# Fitting an antibody to the hydrophobic and acidic face of RelE

A surface that mixes exposed hydrocarbon with charge asks two things of a binder: cover the greasy side chains closely, and leave the neighboring carboxylates with water or a polar partner. The site considered here, on the addiction module toxin RelE from Cyanophyceae, posed that problem across helices and adjoining strands.

Target sequence: MKRPVVLTPQTEQDLEKIYDWYEQRNKGLGSEFIRIIDANLSQIQRYPGAHPVVRKNIRRKIIRRFPYALFYIITETQIVIIACLHLKQDLQQQSRLQ

Starting antibody Fv: VH: EVQLVESGGGLVQPGKSLKLSCEASGFKLGDFRMHWVRQAPGRGLESVAYISFDGDEKKYADAVKGRFTVSRDNAKNLLFLQMNILKSEDTAMYYCARQRFSTLYWGQGTMVTVSS VL: DIQMTQSPSSLPASLGDRVTINCQASQDTRRRVNWYQQKPGKAPKLLIYYAEILADGVPSRFSGSGSGRDSSFTISSLESEDIGSYYCQQSPDYFLTFGPGTKLEIK

This is the structural model for those sequences.
């Protein structure tokens, strides 16, 4: 039985800000970003252990076509997406990954 | 399996109270914003109430403000709608809905009929 | 408060027809408009989100578009299982706002 994938409130805000930023530049680009995010969430749900641990129990999946990564943890009952961050952000300076 | 199951509906007289429950299974309720949405027979969908993850923010349709209260017990995976001073126009199927950022997952509803 | 309208309110159509339903909001939607299908006696089902993305398992004959205050939903070739009601939806500040609905019926 697959674990449900859930997003933290901050991750939802991350995705909304990125969506708005891309839609302001090119109509439809934000929608393409969301489509790619959903595909990556499905891949994480199918293969939750396939992506590298980058800090403590936090795993990172790099998103193709966009310079972002999804950060997540696996619990007994669910997969929690805790951030979506730009690849140029310094991981050690991100308090949200503590 | 993700499920939302509403209960507590029924026939009630105007002016009386009713409390609806929504039980979540297959996920932790506390990870989601939750909603109550109603649909009067033959009518469209109408949002009734919203509650944030921890219950610190609540919003209501104008038609129910002061009469309805949404609440949640995240430890028990339960969402509630307390409906006071019921009116005939409150007659509807009541759905609970789980919000995943902009989209909704719906329960099957519980019918509330307010009639003398 | 965001208000949404839908047109038409009732839409009789024949199998194979191209069907378009329009939705207008009182403010710029920023293309954050979803579309739901509701069959009689059933809970609503998500079809389209973020104006144009098909939900999983939704046939490619369904599509959506939108710009500014205006959004539209199209079925390219109507099938009998498409009978039901259709609602556009937004959630500004997380409170849900639905269009009034469009009943789609076979002539």
């Amino acid at each position: 039985m697959k674990r449900p994938v859930v997003l933290t409130p901050q991750t939802e805000q991350d995705l909304e800000k990125i969506y708005d930023w891309y839609e302001q530049r090119n109509k439809g680009l934000g929608s393409e970003f969301i489509r790619i995010i959903d595909a990556n969430l499905s891949q994480i749900q199918r293969y939750p252990g396939a992506h590298p641990v980058v800090r403590k129990n936090i795993r990172r999946k790099i998103i193709r076509r966009f310079p972002y990564a999804l950060f997540y943890i696996i619990t007994e009952t669910q997969i929690v997406i805790i951030a979506c961050l730009h690849l140029k952000q310094d991981l050690q300076q991100q308090s949200r990954l503590q | 399996e993700v499920q939302l199951v509403e209960s507590g509906g029924g026939l009630v007289q105007p002016g009386k109270s009713l409390k609806l429950s929504c039980e979540a299974s297959g996920f932790k309720l506390g990870d989601f914003r939750m909603h109550w949405v109603r649909q009067a027979p033959g009518r469209g969908l109408e949002s009734v109430a919203y509650i944030s993850f921890d219950g610190d923010e609540k919003k209501y349709a104008d038609a129910v403000k002061g009469r309805f209260t949404v609440s949640r017990d995240n430890a028990k995976n339960l969402l509630f709608l307390q409906m006071n001073i019921l009116k005939s126009e409150d007659t509807a199927m009541y759905y609970c809905a789980r919000q995943r950022f902009s989209t909704l997952y719906w329960g099957q509803g519980t019918m509330v009929t307010v009639s003398s | 408060d965001i208000q949404m309208t839908q047109s038409p309110s009732s839409l009789p159509a024949s199998l194979g027809d191209r069907v378009t339903i329009n939705c207008q909001a009182s403010q710029d939607t920023r293309r954050r408009v979803n579309w739901y299908q509701q069959k009689p006696g059933k809970a609503p089902k998500l079809l389209i989100y973020y104006a144009e993305i098909l939900a999983d398992g939704v046939p490619s004959r369904f599509s959506g578009s939108g710009s500014g205050r205006d959004s539209s939903f199209t079925i390219s070739s109507l099938e009998s299982e498409d009978i039901g009601s259709y609602y556009c939806q937004q959630s500004p500040d997380y409170f849900l706002t639905f269009g009034p609905g469009t009943k789609l019926e076979i002539k």

Residues are numbered sequentially along each chain, without an antibody numbering scheme. All structures and outcomes here came from computation, and no affinity was measured.

At the start, the heavy chain lay against target V6, L7, P9, E12 and L15. The light chain covered target Y19 and I34 and reached the acids D20, E23 and D38. In each round, a script mutated the best design so far, called the reference, and the variant was compared with it.

## Round 1: heavy-chain F101Y/light-chain R32A

Heavy-chain F101, in CDR-H3, rested against target L7 and L15. Light-chain R32, in CDR-L1, contacted target E16 and Y19, hydrogen-bonded to the E16 backbone and formed a salt bridge with D20.

Predicted affinity was lower, and the starting design remained the reference. The model could not place the variant reliably. A hydroxyl among leucines and the loss of a salt bridge were both plausible costs, but they could not be separated.

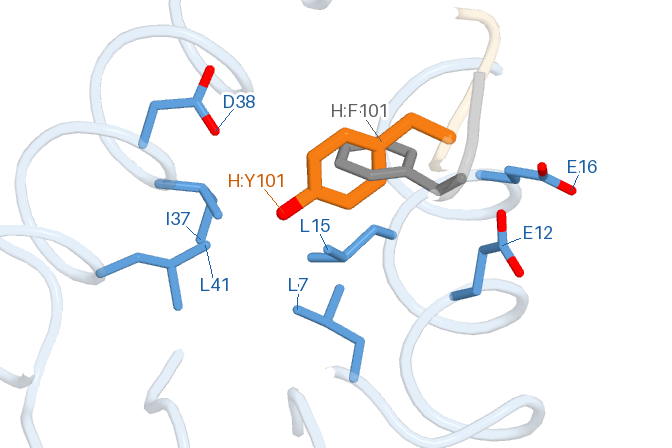
Heavy-chain F101Y near target L7, E12, L15 and E16, with the old side chain gray, the new one orange and target residues blue. Throughout, dashed lines are the polar contacts of just the one model drawn; the discussion ignores those that don't recur across predictions.

## Round 2: heavy-chain K28S

Heavy-chain K28, in CDR-H1, leaned on Q78 in a target loop.

The mutation was predicted to be tolerated, with no real gain, so lysine stayed. Serine made no consistent contact with the target, which suggested that the lysine side chain had contributed little.

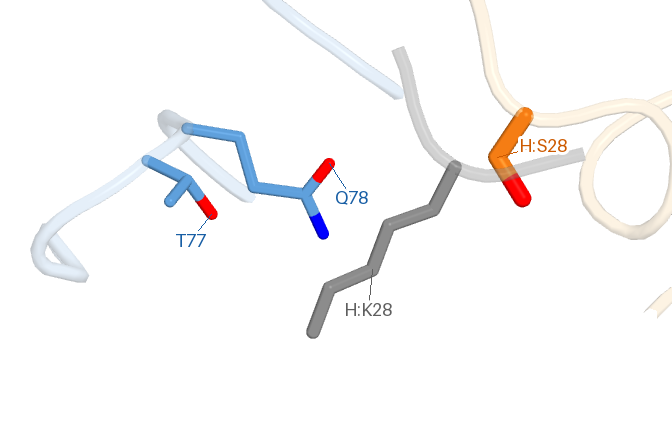
Heavy-chain K28S beside target T77 and Q78.

## Round 3: light-chain R32K

Light-chain R32 lay along target E16 and Y19, bonding to the E16 backbone and pairing with D20.

With lysine, predicted affinity was higher, and this variant became the reference. K32 gave up the backbone bond but formed salt bridges with both E16 and D20 while still touching Y19. Light-chain Y50 gained a hydrogen bond to target E16, and heavy-chain F101 lost contact with target L7. The compact ammonium group may have fitted between the two acids better than a broad guanidinium.

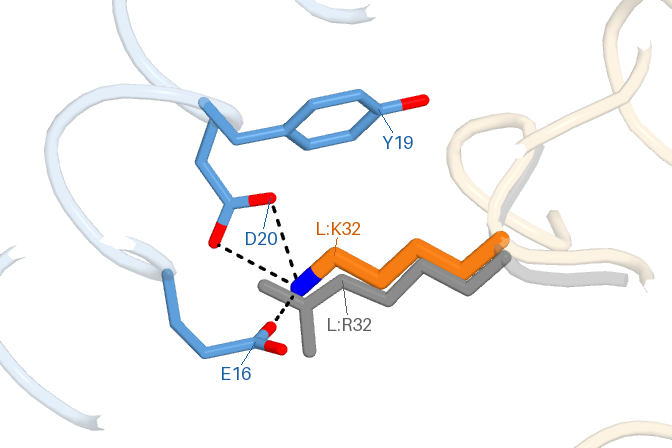
Light-chain R32K among target E16, Y19 and D20.

## Round 4: light-chain Y50I

Light-chain Y50, in CDR-L2, packed against target Y19 and I34, hydrogen-bonded to E16 and made a backbone hydrogen bond to S31.

The variant was less likely to bind, by the model, and was dropped. Isoleucine kept the Y19, I34 and S31 contacts but could not bond to E16. Light-chain R31 also lost its backbone bond to target Y19, though heavy-chain F101 gained one to target E12. A branched side chain probably replaced the flat ring imperfectly.

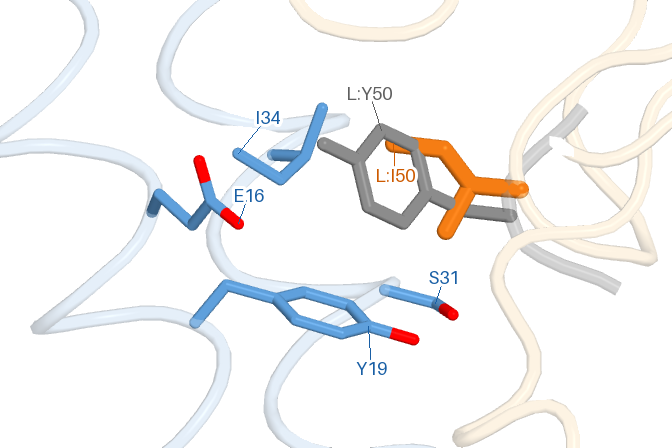
Light-chain Y50I with target E16, Y19, S31 and I34.

## Round 5: light-chain R31N/Y50Q

Light-chain R31 formed a salt bridge with target E23, touched K27 and bonded through its backbone to Y19. Light-chain Y50 covered target Y19 and I34 and bonded to E16 and S31.

This pair was predicted to be severely damaging, and the reference stood. No dependable binding pose emerged. The variant had lost a charge pair and an aromatic surface at once, so the cost could not be assigned to either.

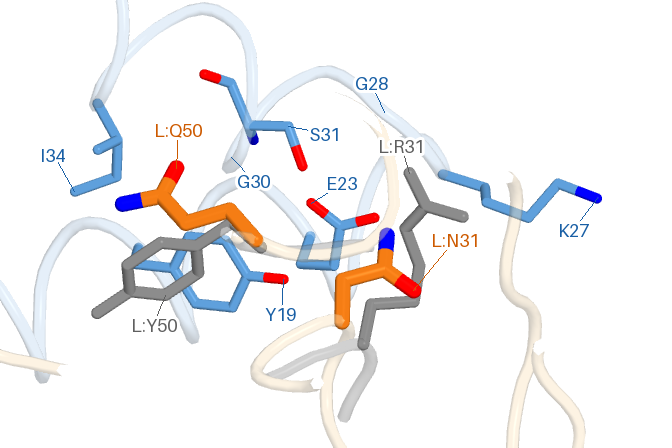
Light-chain R31N/Y50Q, overlaid on the earlier design's pose, near target Y19, E23, K27, S31 and I34.

## Round 6: light-chain Y49R

Light-chain Y49, a framework residue just before CDR-L2, hydrogen-bonded to target D38.

Predicted affinity was about the same, and tyrosine was retained. Arginine formed a salt bridge with D38, while heavy-chain F101 exchanged contact with target I34 for L7. Charged groups are costly to strip of water, which may have cancelled the added attraction.

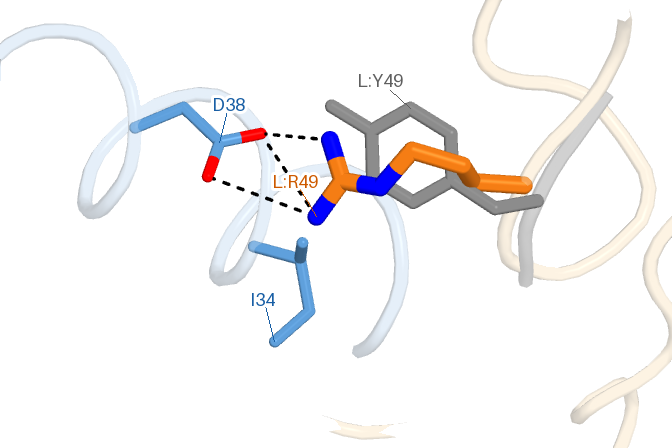
Light-chain Y49R next to target I34 and D38.

## Round 7: light-chain R30N

Light-chain R30, in CDR-L1, made a salt bridge with target D20 and a backbone hydrogen bond to Y19.

Asparagine was predicted to be advantageous and was carried forward. It kept the backbone bond and met D20 with a neutral hydrogen bond. Because light-chain K32 already paired with that acid, a short amide may have served it without crowding positive charges together.

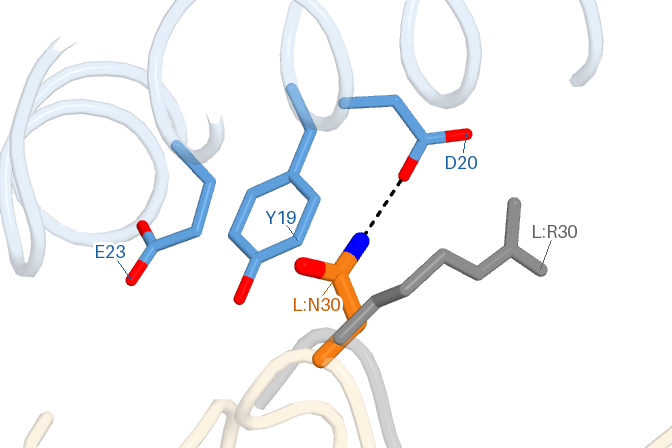
Light-chain R30N facing target Y19, D20 and E23.

## Round 8: heavy-chain F53Y/light-chain I53L

Heavy-chain F53, in CDR-H2, sat against target P9. Light-chain I53, in CDR-L2, touched target S31, I34 and R35.

By the model, the double mutant was more likely to bind, and both mutations entered the reference. Tyrosine kept P9 and added a hydrogen bond to target E12, while leucine touched the same residues as isoleucine. Light-chain E52 lost a salt bridge with target R35. The new hydrogen bond was an appealing explanation, but neither mutation was tested alone.

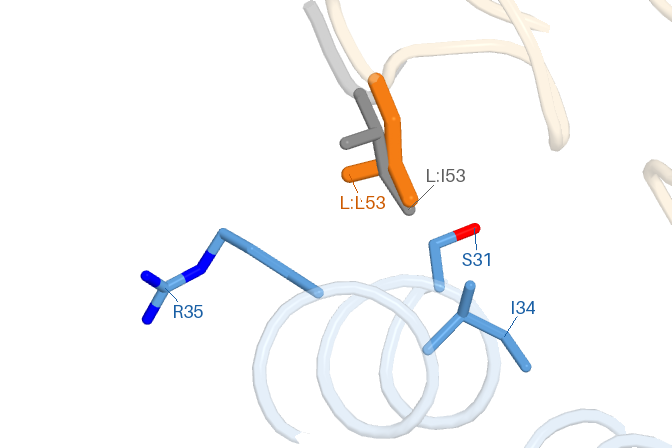
Light-chain I53L against target S31, I34 and R35.

## Round 9: light-chain Y49R

Light-chain Y49 still hydrogen-bonded to target D38, now in a reference carrying the mutations from rounds 7 and 8.

This time predicted affinity was lower, so tyrosine stayed. Arginine again formed the salt bridge, and the contacts did not explain the difference from round 6. A mutation that was neutral in one background had become costly in another.

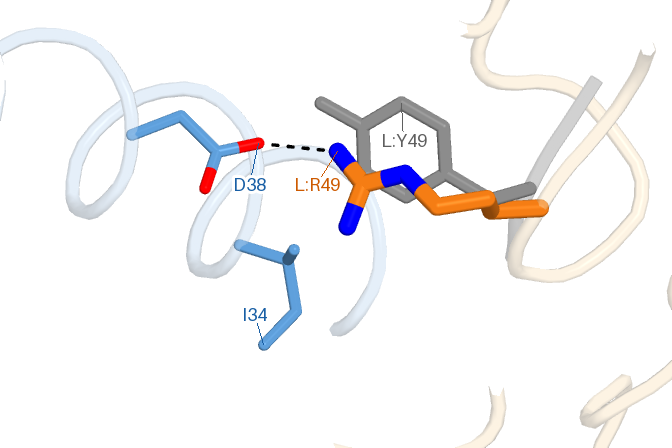
Light-chain Y49R near target I34 and D38.

## Round 10: heavy-chain F101W

Heavy-chain F101 now contacted target L7, L15 and I34, with a backbone hydrogen bond to E12.

Tryptophan was predicted to be strongly damaging and was discarded. It reached further, adding contact with target I37 and a hydrogen bond to E16, but the pose shifted. Heavy-chain Y53 lost its bond to target E12, and light-chain S67 lost one to target K27. The indole was probably too large to fit without displacing the rest of the interface.

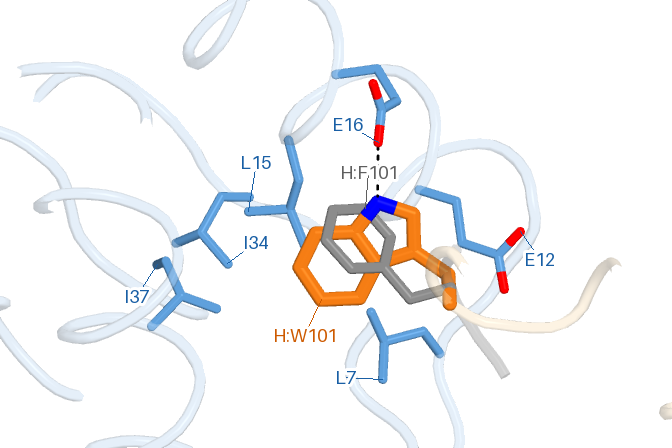
Heavy-chain F101W among target L7, E12, L15, E16, I34 and I37.

## Round 11: heavy-chain F101L

The same heavy-chain phenylalanine lay against target L7, L15 and I34, its backbone bonded to E12.

Leucine raised predicted affinity and joined the reference. It kept L7, L15 and the backbone bond, and packed against E12 while giving up I34. Together with the tryptophan result, this suggested a hydrophobic space best filled by a moderately sized, flexible side chain.

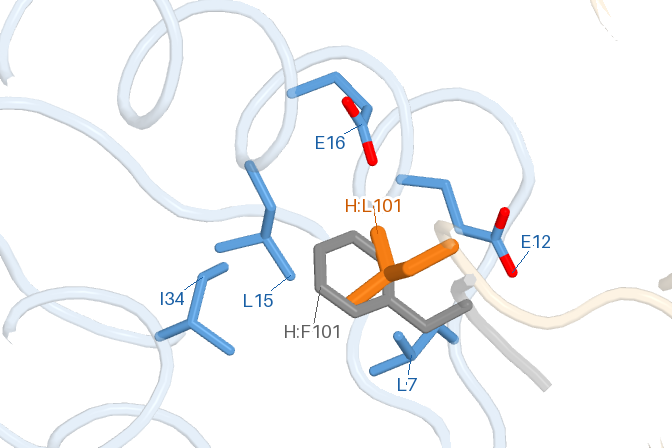
Heavy-chain F101L with target L7, E12, L15, E16 and I34.

## Round 12: light-chain E52Q

Light-chain E52, in CDR-L2, rested against target S31.

The variant was far less likely to bind, by the model, and glutamate remained. Glutamine still touched S31, and heavy-chain L101 lost contact with target L7. These small changes did not account for so large a drop. The negative charge may have mattered through attraction to target R35, its earlier salt-bridge partner.

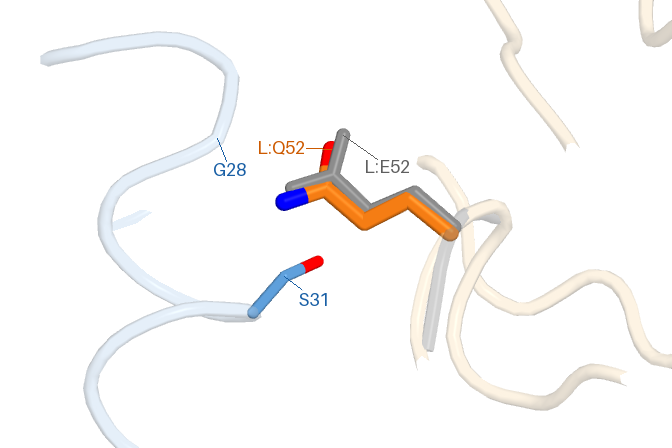
Light-chain E52Q beside target G28 and S31.

## Round 13: light-chain Y50T

Light-chain Y50 covered target Y19 and I34 and kept its backbone bond to S31, though it no longer bonded to E16.

Predicted affinity fell steeply, leaving the reference unchanged. The model found no convincing arrangement for the complex. Threonine was probably too small to cover both hydrophobic residues, and its hydroxyl was evidently no substitute for the ring.

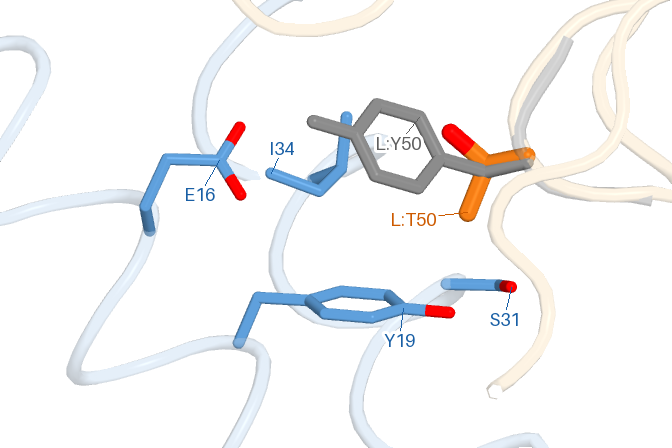
Light-chain Y50T, superimposed on the earlier design's pose, with target E16, Y19, S31 and I34.

## Round 14: heavy-chain D31Y

Heavy-chain D31, in CDR-H1, only grazed target V6 and L7.

The mutation was predicted to be advantageous, giving a new reference. Tyrosine lay across target V6, T8 and V80. Elsewhere, heavy-chain K28 gained a backbone bond to target Q78, light-chain Y49 packed against target D38, and light-chain Y94 bonded to target E16. A ring likely suited the exposed strand valines much better than a short carboxylate.

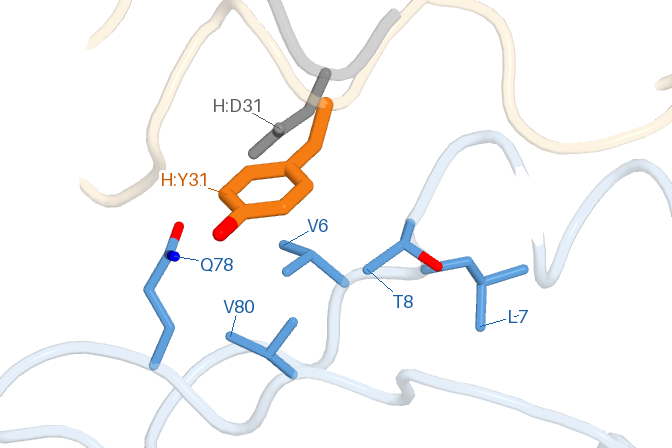
Heavy-chain D31Y over target V6, L7, T8, Q78 and V80.

## Round 15: heavy-chain R100H/light-chain Y50I

Heavy-chain R100, in CDR-H3, hydrogen-bonded to the backbone of target V5 and touched L7. Light-chain Y50 contacted target Y19, I34 and S31.

Together the mutations were predicted to be very damaging, and neither was kept. Histidine lost the V5 bond, isoleucine missed I34, and heavy-chain L101 lost its packing against target E12 and L15. Y50I had already been unfavorable in an earlier background, so the share due to R100H was uncertain.

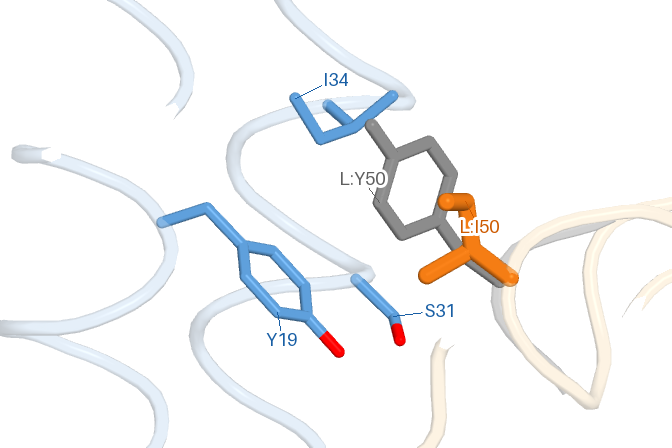
Light-chain Y50I near target Y19, S31 and I34.

## Round 16: heavy-chain Y31F/light-chain E52D

Heavy-chain Y31 covered target V6, T8 and V80, while light-chain E52 touched target S31.

Predicted affinity was essentially unchanged, and the reference was retained. Phenylalanine kept the tyrosine's contacts, whereas aspartate hardly reached S31. Set beside E52Q, this hinted that charge mattered more than length at light-chain 52, although E52D was not tested alone.

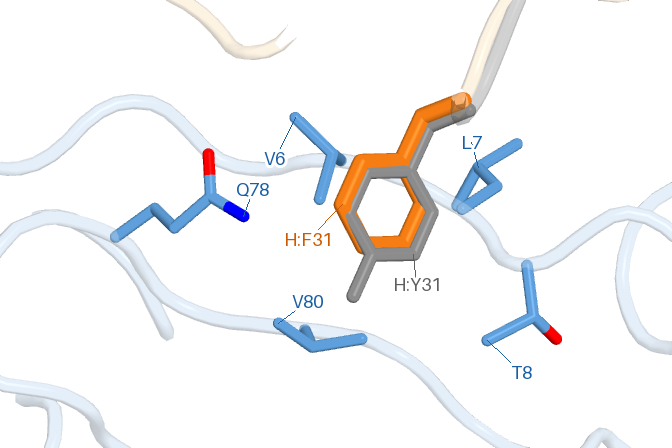
Heavy-chain Y31F with target V6, T8 and V80.

## Round 17: light-chain Y50R

Light-chain Y50 sat against target Y19 and I34, with its backbone bonded to S31.

Arginine made binding less likely, by the model, and was not adopted. It kept those contacts, and both it and light-chain K32 formed salt bridges with target E16. However, light-chain Y94 lost its bond to E16, heavy-chain L101 left target L7, and light-chain Y49 stopped packing against target D38. Added charge pairing apparently could not replace the fit of the ring.

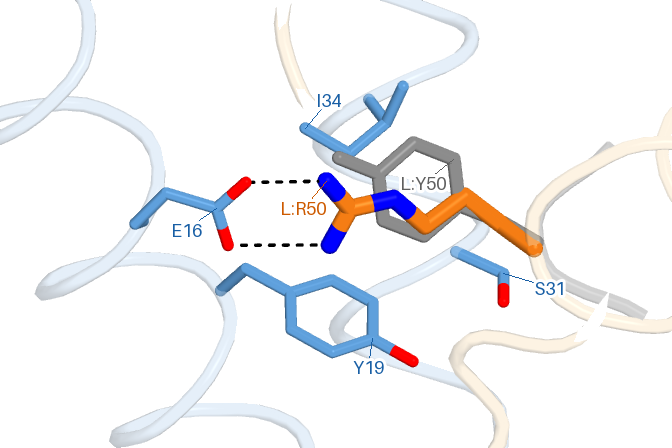
Light-chain Y50R among target E16, Y19, S31 and I34.

## Round 18: heavy-chain Y31F

Heavy-chain Y31 spanned target V6, T8 and V80.

On its own, phenylalanine was predicted to be tolerated but no better, so tyrosine stayed. The contacts were the same without the hydroxyl, suggesting that the ring supplied the benefit seen in round 14.

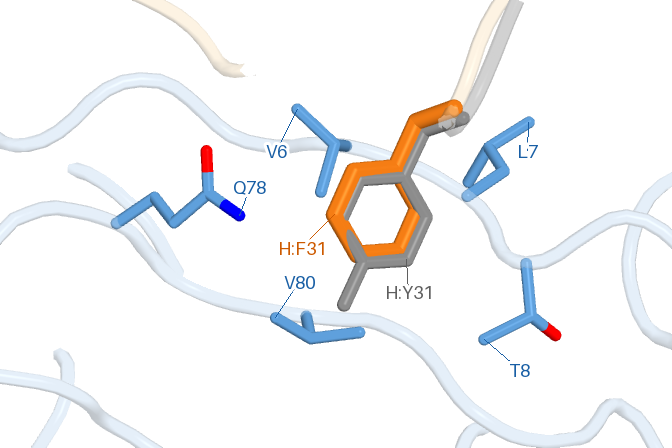
Heavy-chain Y31F against target V6, L7, T8, Q78 and V80.

## The resulting design

The best design was the reference from round 14, carrying heavy-chain D31Y/F53Y/F101L and light-chain R30N/R32K/I53L. Its predicted affinity was far higher than that of the starting antibody, and its interface was modelled with confidence.

Final sequence: VH: EVQLVESGGGLVQPGKSLKLSCEASGFKLGYFRMHWVRQAPGRGLESVAYISYDGDEKKYADAVKGRFTVSRDNAKNLLFLQMNILKSEDTAMYYCARQRLSTLYWGQGTMVTVSS VL: DIQMTQSPSSLPASLGDRVTINCQASQDTNRKVNWYQQKPGKAPKLLIYYAELLADGVPSRFSGSGSGRDSSFTISSLESEDIGSYYCQQSPDYFLTFGPGTKLEIK

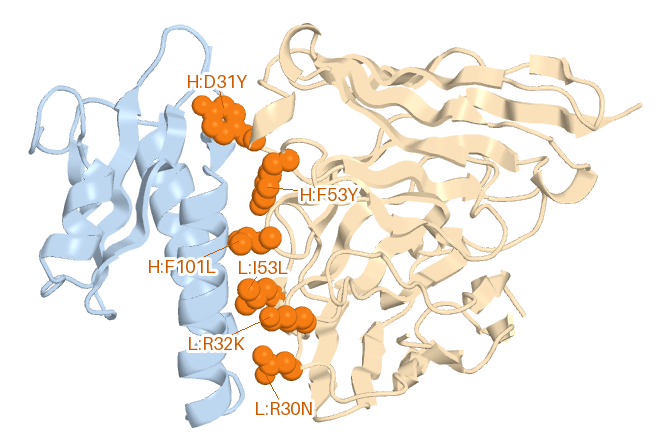
The whole final complex, with the target pale blue, the binder pale orange and side chains that differ from the start as orange spheres.

## What this target wants from a binder

The predictions favored well-fitted cover on three hydrophobic patches. Target Y19 and I34 were best served by tyrosine at light-chain 50, where every replacement tried fared worse. Target L7 and L15 preferred leucine at heavy-chain 101. Target V6, T8 and V80 took an aromatic ring at heavy-chain 31, with tyrosine and phenylalanine doing about equally well.

Around these patches, the predictions favored a mix of charged and neutral partners for the acids. Target D20 paired with lysine at light-chain 32 and asparagine at light-chain 30, and target D38 with tyrosine at light-chain 49. The best design also met target E12 with heavy-chain R33 and Y53, target E23 with light-chain R31, and the target V5 backbone with heavy-chain R100, though their individual contributions were not isolated. An acid at light-chain 52 appeared worth keeping despite its modest contacts.

The model argued against tryptophan at heavy-chain 101, losing the ring at light-chain 50, neutralizing light-chain 52, and adding arginine simply because a target acid was within reach.